A nanobody against the pyocin activator protein PrtN

The surface of PrtN that this nanobody covers includes the end of a helix, the loop that follows it, a nearby pair of tyrosines and an acidic stretch near the C-terminus.

Target sequence: MSAESSNAIDSEIPLGRLASIRARYGELLDLEQLADFYRYPSVHAVRKAHQRGTLPVKLHRFPRKTGFYAKAEDVAKSVDDMIDV

Starting nanobody: QVQLVESGGGLVQTGDSLRLSCAASGRTSSILLLGWFRQAPGKERELVAAISRFSDVTYYADFAKGRFTISRDNAKNMLYLRMSSLKPEDTAVYYCAALRRMEGDYRESDFDYWGQGTQVTVSS

Modelled complex:
């Protein structure tokens, strides 16, 4: 599954990182989805990381919505930063 | 992979203000948290303040609250510590440090990269 020399036999064009995240989670990820994506052991671990400032994405709180969310585009960008070592 | 270089230290008098800077270079995009530590002679290195690269989260040690301000400029890869109302007990080597691990906390051992330090001396 890649855009160029991937398995063209399947004839599917693989989604980009952002597109894949949007397809799975939508435009916004809640704390449970962030725990799933980043493989935190729990929502509590995500909340602790946020409180410490070590969560690799900004959290937003929207008016009239309960809870915190991250933008799919920011989650996608964070992976690029983690891979580039 | 990440290099940190502090500047702005020096000899000042009690009551003075001083601004420390830390220039980060290399693969700085992996940094999650930036911090200042200090070590006075004969003492353990202790956290002064920390700031997230991605949120407004900041942390201050009790002795720093109200006197010190940490800030950052991600575009310039700079970290700053503005110190005011300086006291002789603030005399120490100040270190810039960076943390890249998502499971990290504010302990010295959680910070992956360190500068060489800048001396701050506060005379009476």
């Amino acid at each position: 599954m890649s855009a160029e020399s991937s398995n063209a036999i399947d004839s599917e064009i693989p989604l980009g990182r952002l597109a894949s995240i949007r397809a799975r989670y939508g435009e916004l990820l809640d704390l449970e989805q962030l725990a799933d994506f980043y493989r935190y052991p729990s929502v509590h671990a995500v909340r602790k990381a946020h409180q410490r400032g070590t969560l690799p994405v900004k959290l937003h709180r929207f008016p009239r919505k309960t809870g915190f969310y991250a933008k799919a585009e920011d989650v996608a960008k964070s992976v690029d930063d983690m891979i580039d070592v | 992979q990440v290099q940190l270089v502090e500047s702005g230290g020096g000899l000042v008098q009690t009551g003075d203000s001083l601004r420390l800077s830390c220039a980060a270079s290399g693969r700085t995009s992996s940094i999650l948290l930036l911090g200042w530590f200090r070590q006075a002679p004969g003492k353990e290195r202790e956290l002064v303040a920390a700031i997230s690269r991605f949120s407004d989260v900041t942390y201050y040690a009790d002795f720093a609250k109200g006197r010190f301000t940490i800030s950052r400029d991600n575009a310039k890869n700079m970290l700053y510590l503005r110190m005011s109302s300086l006291k002789p007990e603030d005399t120490a080597v100040y270190y810039c440090a960076a943390l890249r691990r998502m499971e990290g906390d504010y302990r010295e051992s959680d910070f992956d990269y360190w500068g060489q330090g800048t001396q701050v001396t506060v005379s009476s």

Residues are numbered sequentially along each chain, without an antibody numbering scheme. All structures here, and all effects on binding, are computed predictions rather than measurements. Each variant is made from the running best, initially the starting design, and compared with it.

With Ser52Leu, the binder is predicted to bind far more weakly than the running best. The binder's Ser52, in CDR2, lies against target Gly53 and hydrogen-bonds to its backbone. The variant has no reliable pose, but leucine is plausibly too bulky for so close an approach to the main chain.

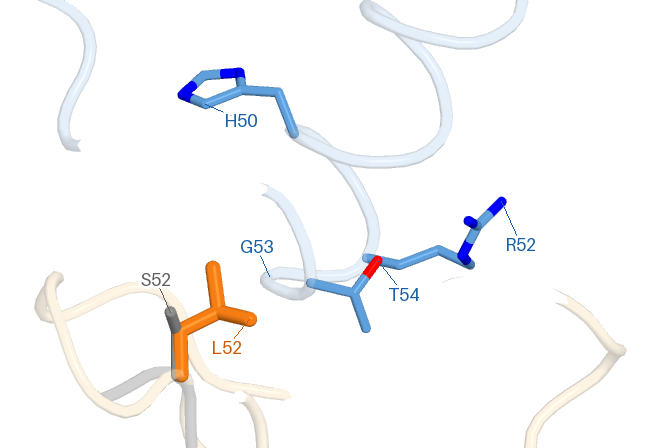
Ser52Leu laid onto the earlier pose near target Arg52, Gly53 and Thr54, with the old side chain gray, the new one orange and target residues blue. In every panel, a dashed line is a polar contact in that particular model; only those that persist from model to model count as bonds in the text.

Arg27Met may render the binder less potent, by prediction. Arg27, in CDR1, only grazes target Asp84, and the methionine variant cannot be placed with confidence. Losing a positive charge near the acidic tail may matter more than that faint contact suggests.

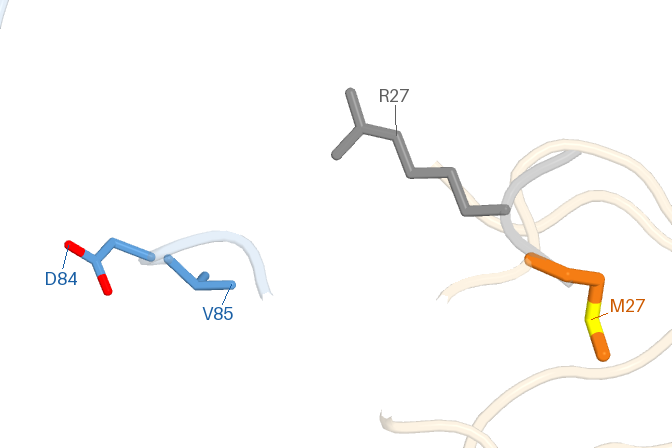
Arg27Met beside target Asp84 and Val85.

Under Ser52Val/Phe54Val, the interface is expected to become much weaker. In CDR2, Ser52 bonds to the backbone of target Gly53 and Phe54 rests on target Pro56. No dependable pose emerges for the variant. Crowding at the first position or loss of the ring at the second could be responsible.

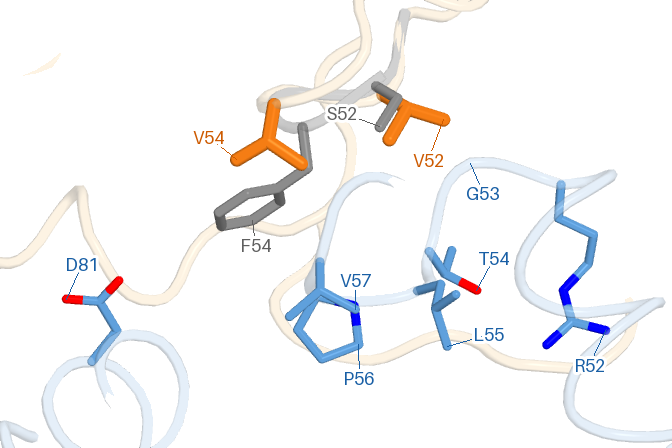
Ser52Val/Phe54Val laid onto the earlier pose near target Gly53, Thr54 and Pro56.

The Ser29Arg variant is predicted to bind more strongly and becomes the running best. Both serine and arginine at this CDR1 position lie against target Asp81, so the contacts alone do not explain the gain. A long, positive side chain probably suits the surrounding acidic surface.

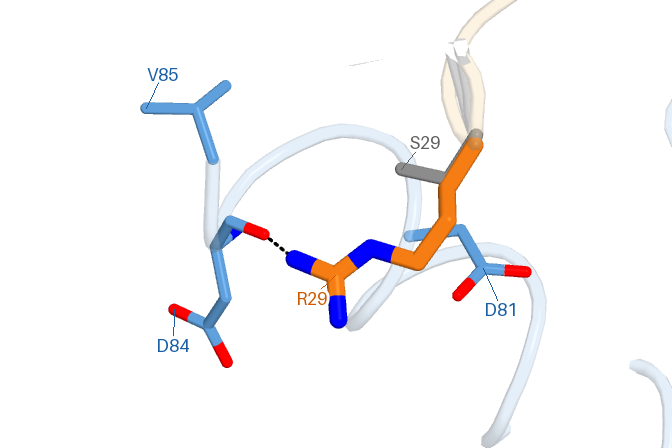
Ser29Arg with target Asp81, Asp84 and Val85.

Leu33Arg may make the binder far less potent in the model. Leu33, in CDR1, covers target Gly53, and its replacement leaves the pose uncertain. A compact nonpolar group likely fits this patch of backbone better than a long, charged one.

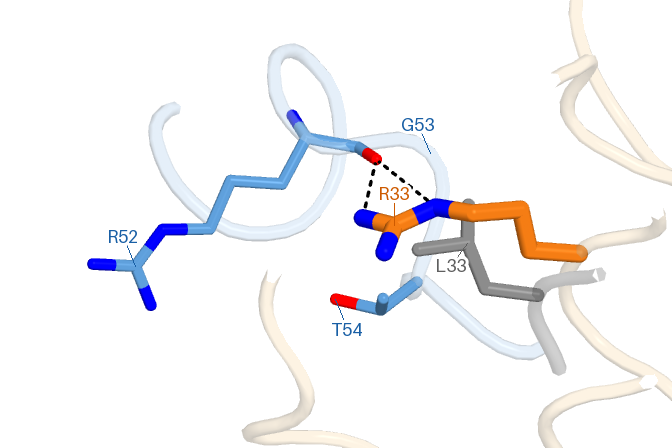
Leu33Arg near target Arg52, Gly53 and Thr54.

Under Val57Ile, the modelled interface is about as strong as before, and the running best keeps its valine. Either side chain at this CDR2 position touches target Gly53. The extra carbon seems to be accommodated without finding a new partner.

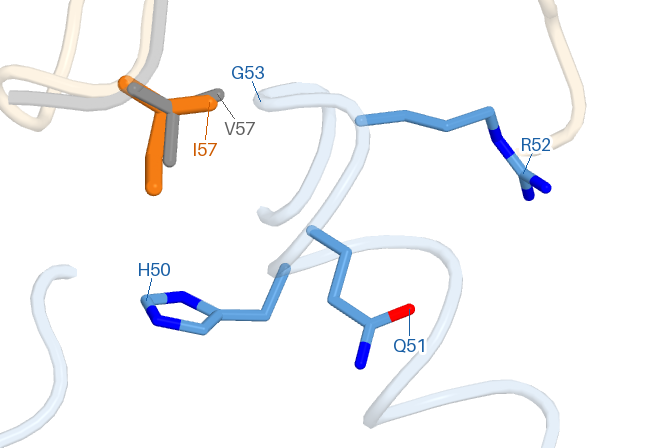
Val57Ile near target His50, Gln51, Arg52 and Gly53.

With Met102Tyr, predicted binding is far weaker. Met102, in CDR3, nestles among target Tyr38, Tyr40, Pro56 and Met82, while its backbone hydrogen-bonds to target Arg52 and Thr54. Tyrosine preserves these contacts except the one with Tyr38. A flexible methionine can presumably follow the shape of this hydrophobic pocket where a rigid ring cannot.

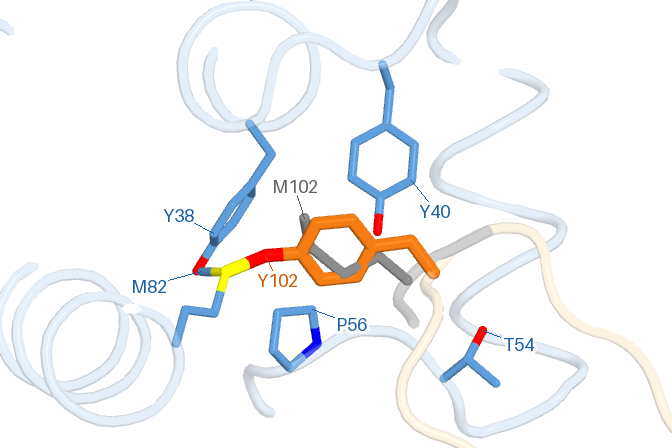
Met102Tyr among target Tyr38, Tyr40, Pro56 and Met82.

Phe54His/Ser55Asn is predicted to make the binder more potent, and both CDR2 changes join Ser29Arg in the running best. Histidine rests on target Pro56 as phenylalanine does. Whereas Ser55 only brushes target Gly53, Asn55 meets target His50 and hydrogen-bonds to the backbone of target Val57 and Leu59. The binder's Ser52 gives up its hydrogen bond to Gly53. An amide pairs well with exposed main chain, which may explain the gain, although neither change is tested alone.

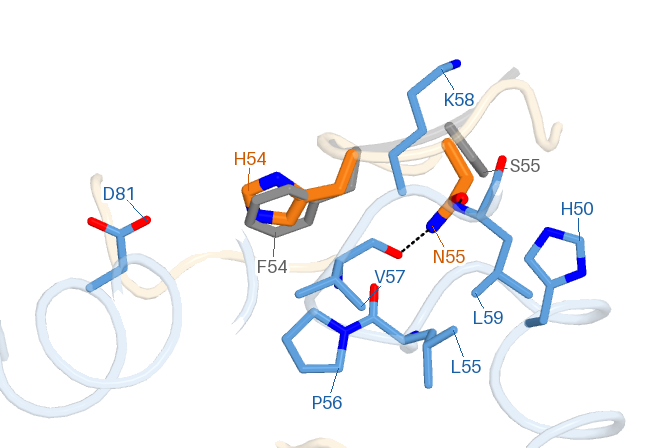
Phe54His/Ser55Asn with target His50, Pro56, Val57 and Leu59.

Under Leu33Arg, now on this new background, the computed interface becomes weaker. The arginine trades leucine's contact with target Gly53 for a hydrogen bond to the backbone of target Arg52, and the binder's His54 reaches target Val57. However, the binder's Arg29 loses a salt bridge to target Asp84, and its Asp105 no longer lies against Arg52. The new bond apparently does not repay the lost contacts.

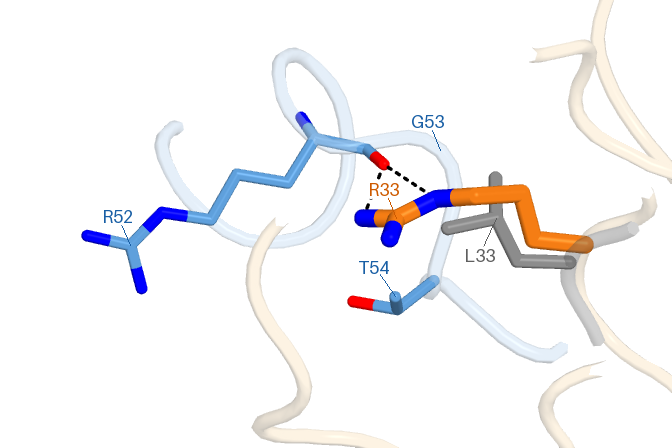
Leu33Arg beside target Arg52, Gly53 and Thr54.

The Gly104Ala variant is predicted to bind more weakly. In CDR3, the backbone of Gly104 hydrogen-bonds to target Arg52, whereas alanine only skims Arg52 and target Thr54. The binder's Met102 also loses its backbone bond to Arg52, although Asp105 exchanges packing for a salt bridge there. Glycine probably permits a loop shape that even a methyl group disturbs.

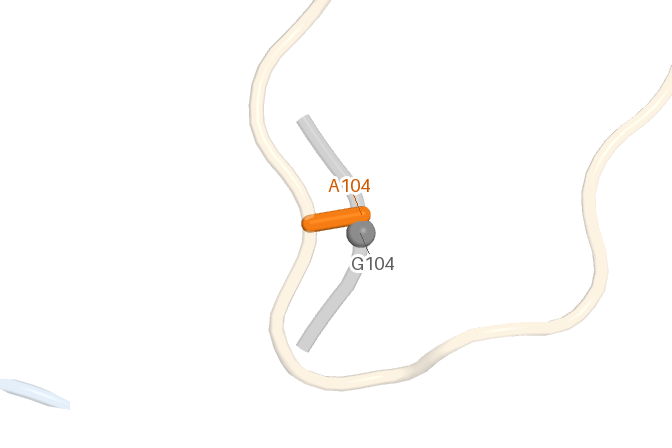
Gly104Ala, with no target residue close enough to be drawn.

Ser52Ala/Arg100Val may lower the binder's predicted potency. Alanine keeps serine's contact with target Gly53, while position 100, in CDR3, shifts from target Val85 to Ile83. CDR1 gains contacts with target Met82 and Ile83, but its Arg27 loses Val85 and a salt bridge to Asp84, and its Arg29 no longer packs against Asp84. This rearrangement at the tail suggests a cost to removing Arg100, though the two changes cannot be separated.

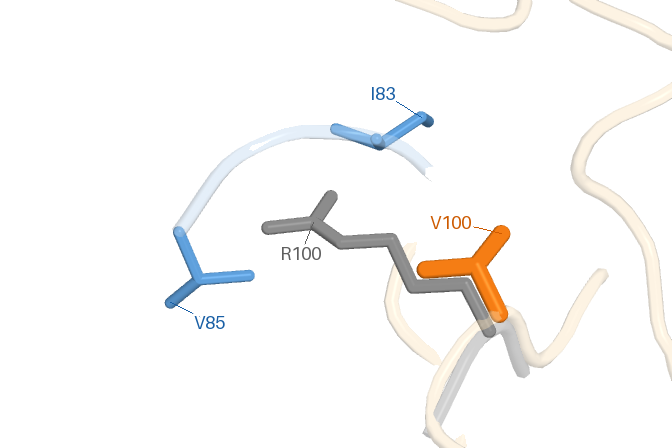
Arg100Val with target Ile83 and Val85.

Under Leu33Arg/Glu103Asp, the interface is expected to weaken. Arg33 again exchanges contact with target Gly53 for a bond to the backbone of target Arg52, which either acid at CDR3 position 103 hardly reaches. Gains elsewhere include a salt bridge from the binder's Asp105 to Arg52, but its Met102 loses target Tyr38 and the backbone bond to Arg52. Since Leu33Arg is unfavorable alone, the part played by Glu103Asp is unclear.

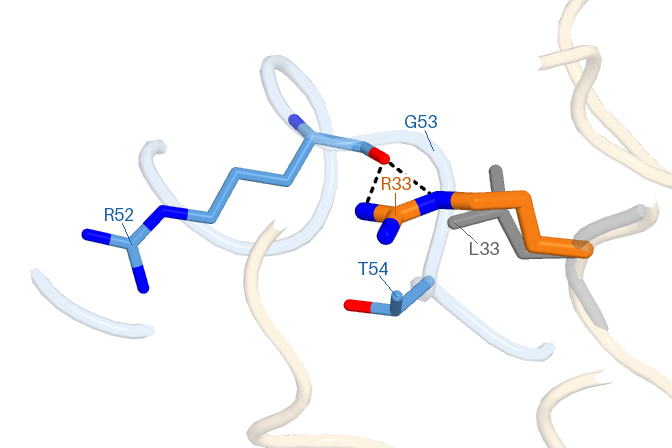
Leu33Arg and the nearby target residues Arg52, Gly53 and Thr54.

With Arg100Val/Tyr106His, the binder is predicted to bind much more weakly. In CDR3, Arg100 touches target Val85, and Tyr106 both lies along target Arg52 and hydrogen-bonds to its backbone. The variant has no trustworthy pose, perhaps because two separate supports are altered at once.

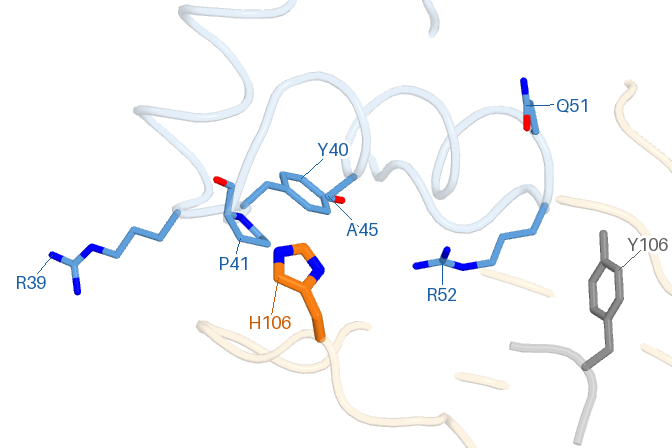
Tyr106His laid onto the earlier pose near target Tyr40, Gln51 and Arg52.

Arg29Tyr may render the binder far less potent, according to the prediction. In the running best, Arg29 packs against target Asp81 and Asp84 and forms salt bridges with both. Tyrosine retains only the packing on Asp81, and the binder's Arg27 slips off target Val85. The site appears to reward charge rather than bulk.

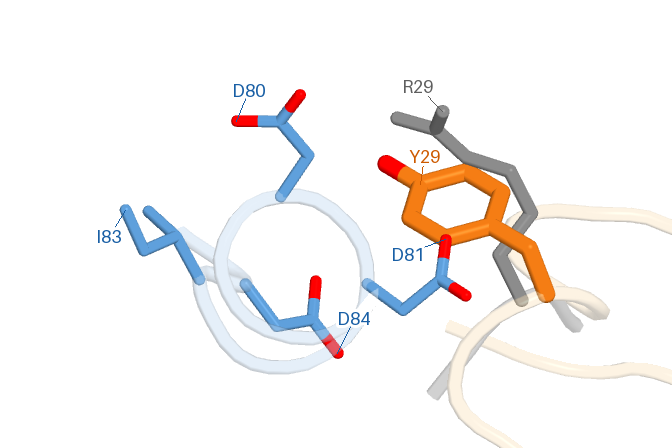
Arg29Tyr near target Asp80, Asp81 and Asp84.

Under Gly104Lys, the modelled interface becomes much weaker. Glycine's backbone bond to target Arg52 disappears, and lysine makes only glancing contact with target Thr54. The binder's Met102 loses target Tyr40 and its own bond to Arg52, and its Arg29 stops packing against target Asp84. As with alanine, a side chain seems to distort the loop, and a positive charge near Arg52 may add to the cost.

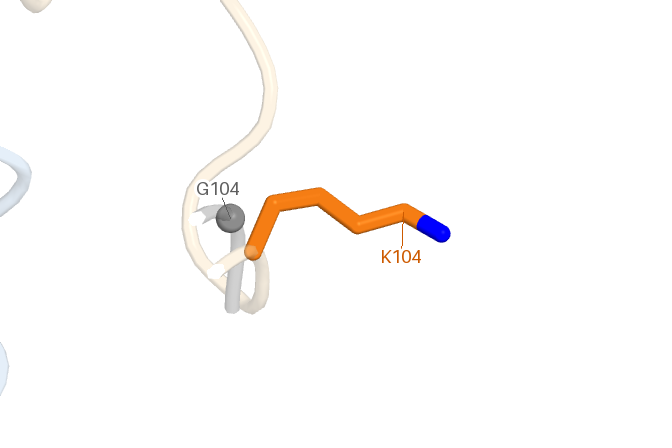
Gly104Lys, with no target residue near enough to be shown.

The Arg29Ser/Tyr106His variant is predicted to bind more weakly. Serine still touches target Asp81 but forms neither of arginine's salt bridges. Histidine keeps tyrosine's hydrogen bond to the backbone of target Arg52 but no longer packs against that residue. New CDR2 contacts with target His50, Val57 and Lys58 apparently fail to compensate, and either change may contribute to the loss.

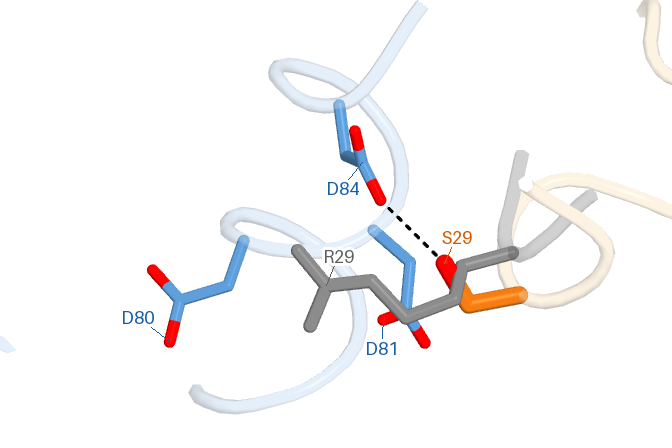
Arg29Ser near target Asp80, Asp81 and Asp84.

Tyr106Phe may reduce the binder's computed potency. Phenylalanine still lies along target Arg52 but lacks the hydroxyl that bonds to its backbone, and the binder's Arg29 also loses its salt bridge to target Asp84. Tyrosine probably suits this position because it supplies both packing and a hydrogen bond.

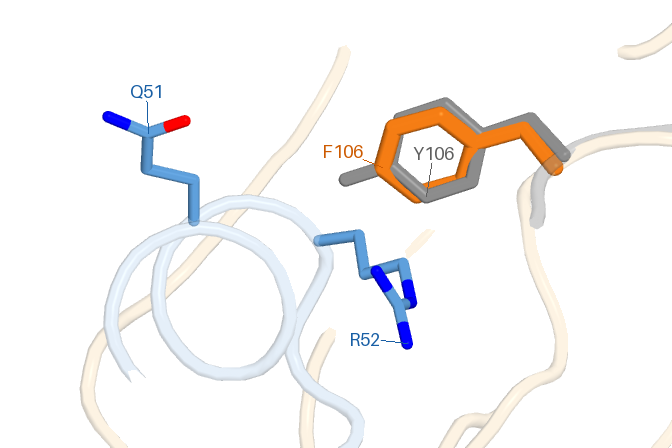
Tyr106Phe near target Gln51 and Arg52, with the old binder laid onto the new pose.

The best design overall carries Ser29Arg/Phe54His/Ser55Asn. It is predicted to bind far more strongly than the starting design, with moderate confidence in the modelled interface.

Final nanobody: QVQLVESGGGLVQTGDSLRLSCAASGRTRSILLLGWFRQAPGKERELVAAISRHNDVTYYADFAKGRFTISRDNAKNMLYLRMSSLKPEDTAVYYCAALRRMEGDYRESDFDYWGQGTQVTVSS

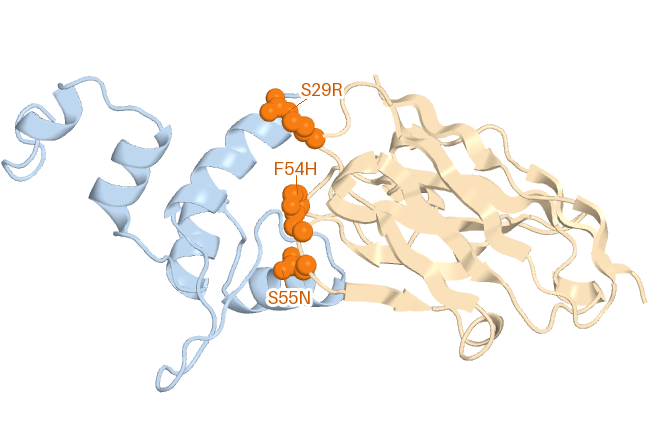
The whole final complex, with the target pale blue, the binder pale orange and the side chains that differ from the start as orange spheres.

The predictions favor a binder that holds PrtN in three places. At the acidic tail, they favor positive side chains: the binder's Arg29 pairs with target Asp81 and Asp84, its Arg27 also pairs with Asp84, and its Arg100 lies against target Val85. Around target Arg52 and the neighboring hydrophobic pocket, they favor a flexible methionine at binder position 102, glycine at 104 to preserve the backbone bonds, and tyrosine at 106 for both its ring and its hydroxyl.

Along the target loop from Gly53 to Leu59, they favor leucine at binder position 33, a small serine at 52, and either valine or isoleucine at 57. They also favor the pairing of His54, on target Pro56, with Asn55, which bonds to the exposed backbone. The changes to avoid, on these predictions, are loss of positive charge facing the tail, arginine at binder position 33, bulk at 52, tyrosine at 102 and added side chains at 104.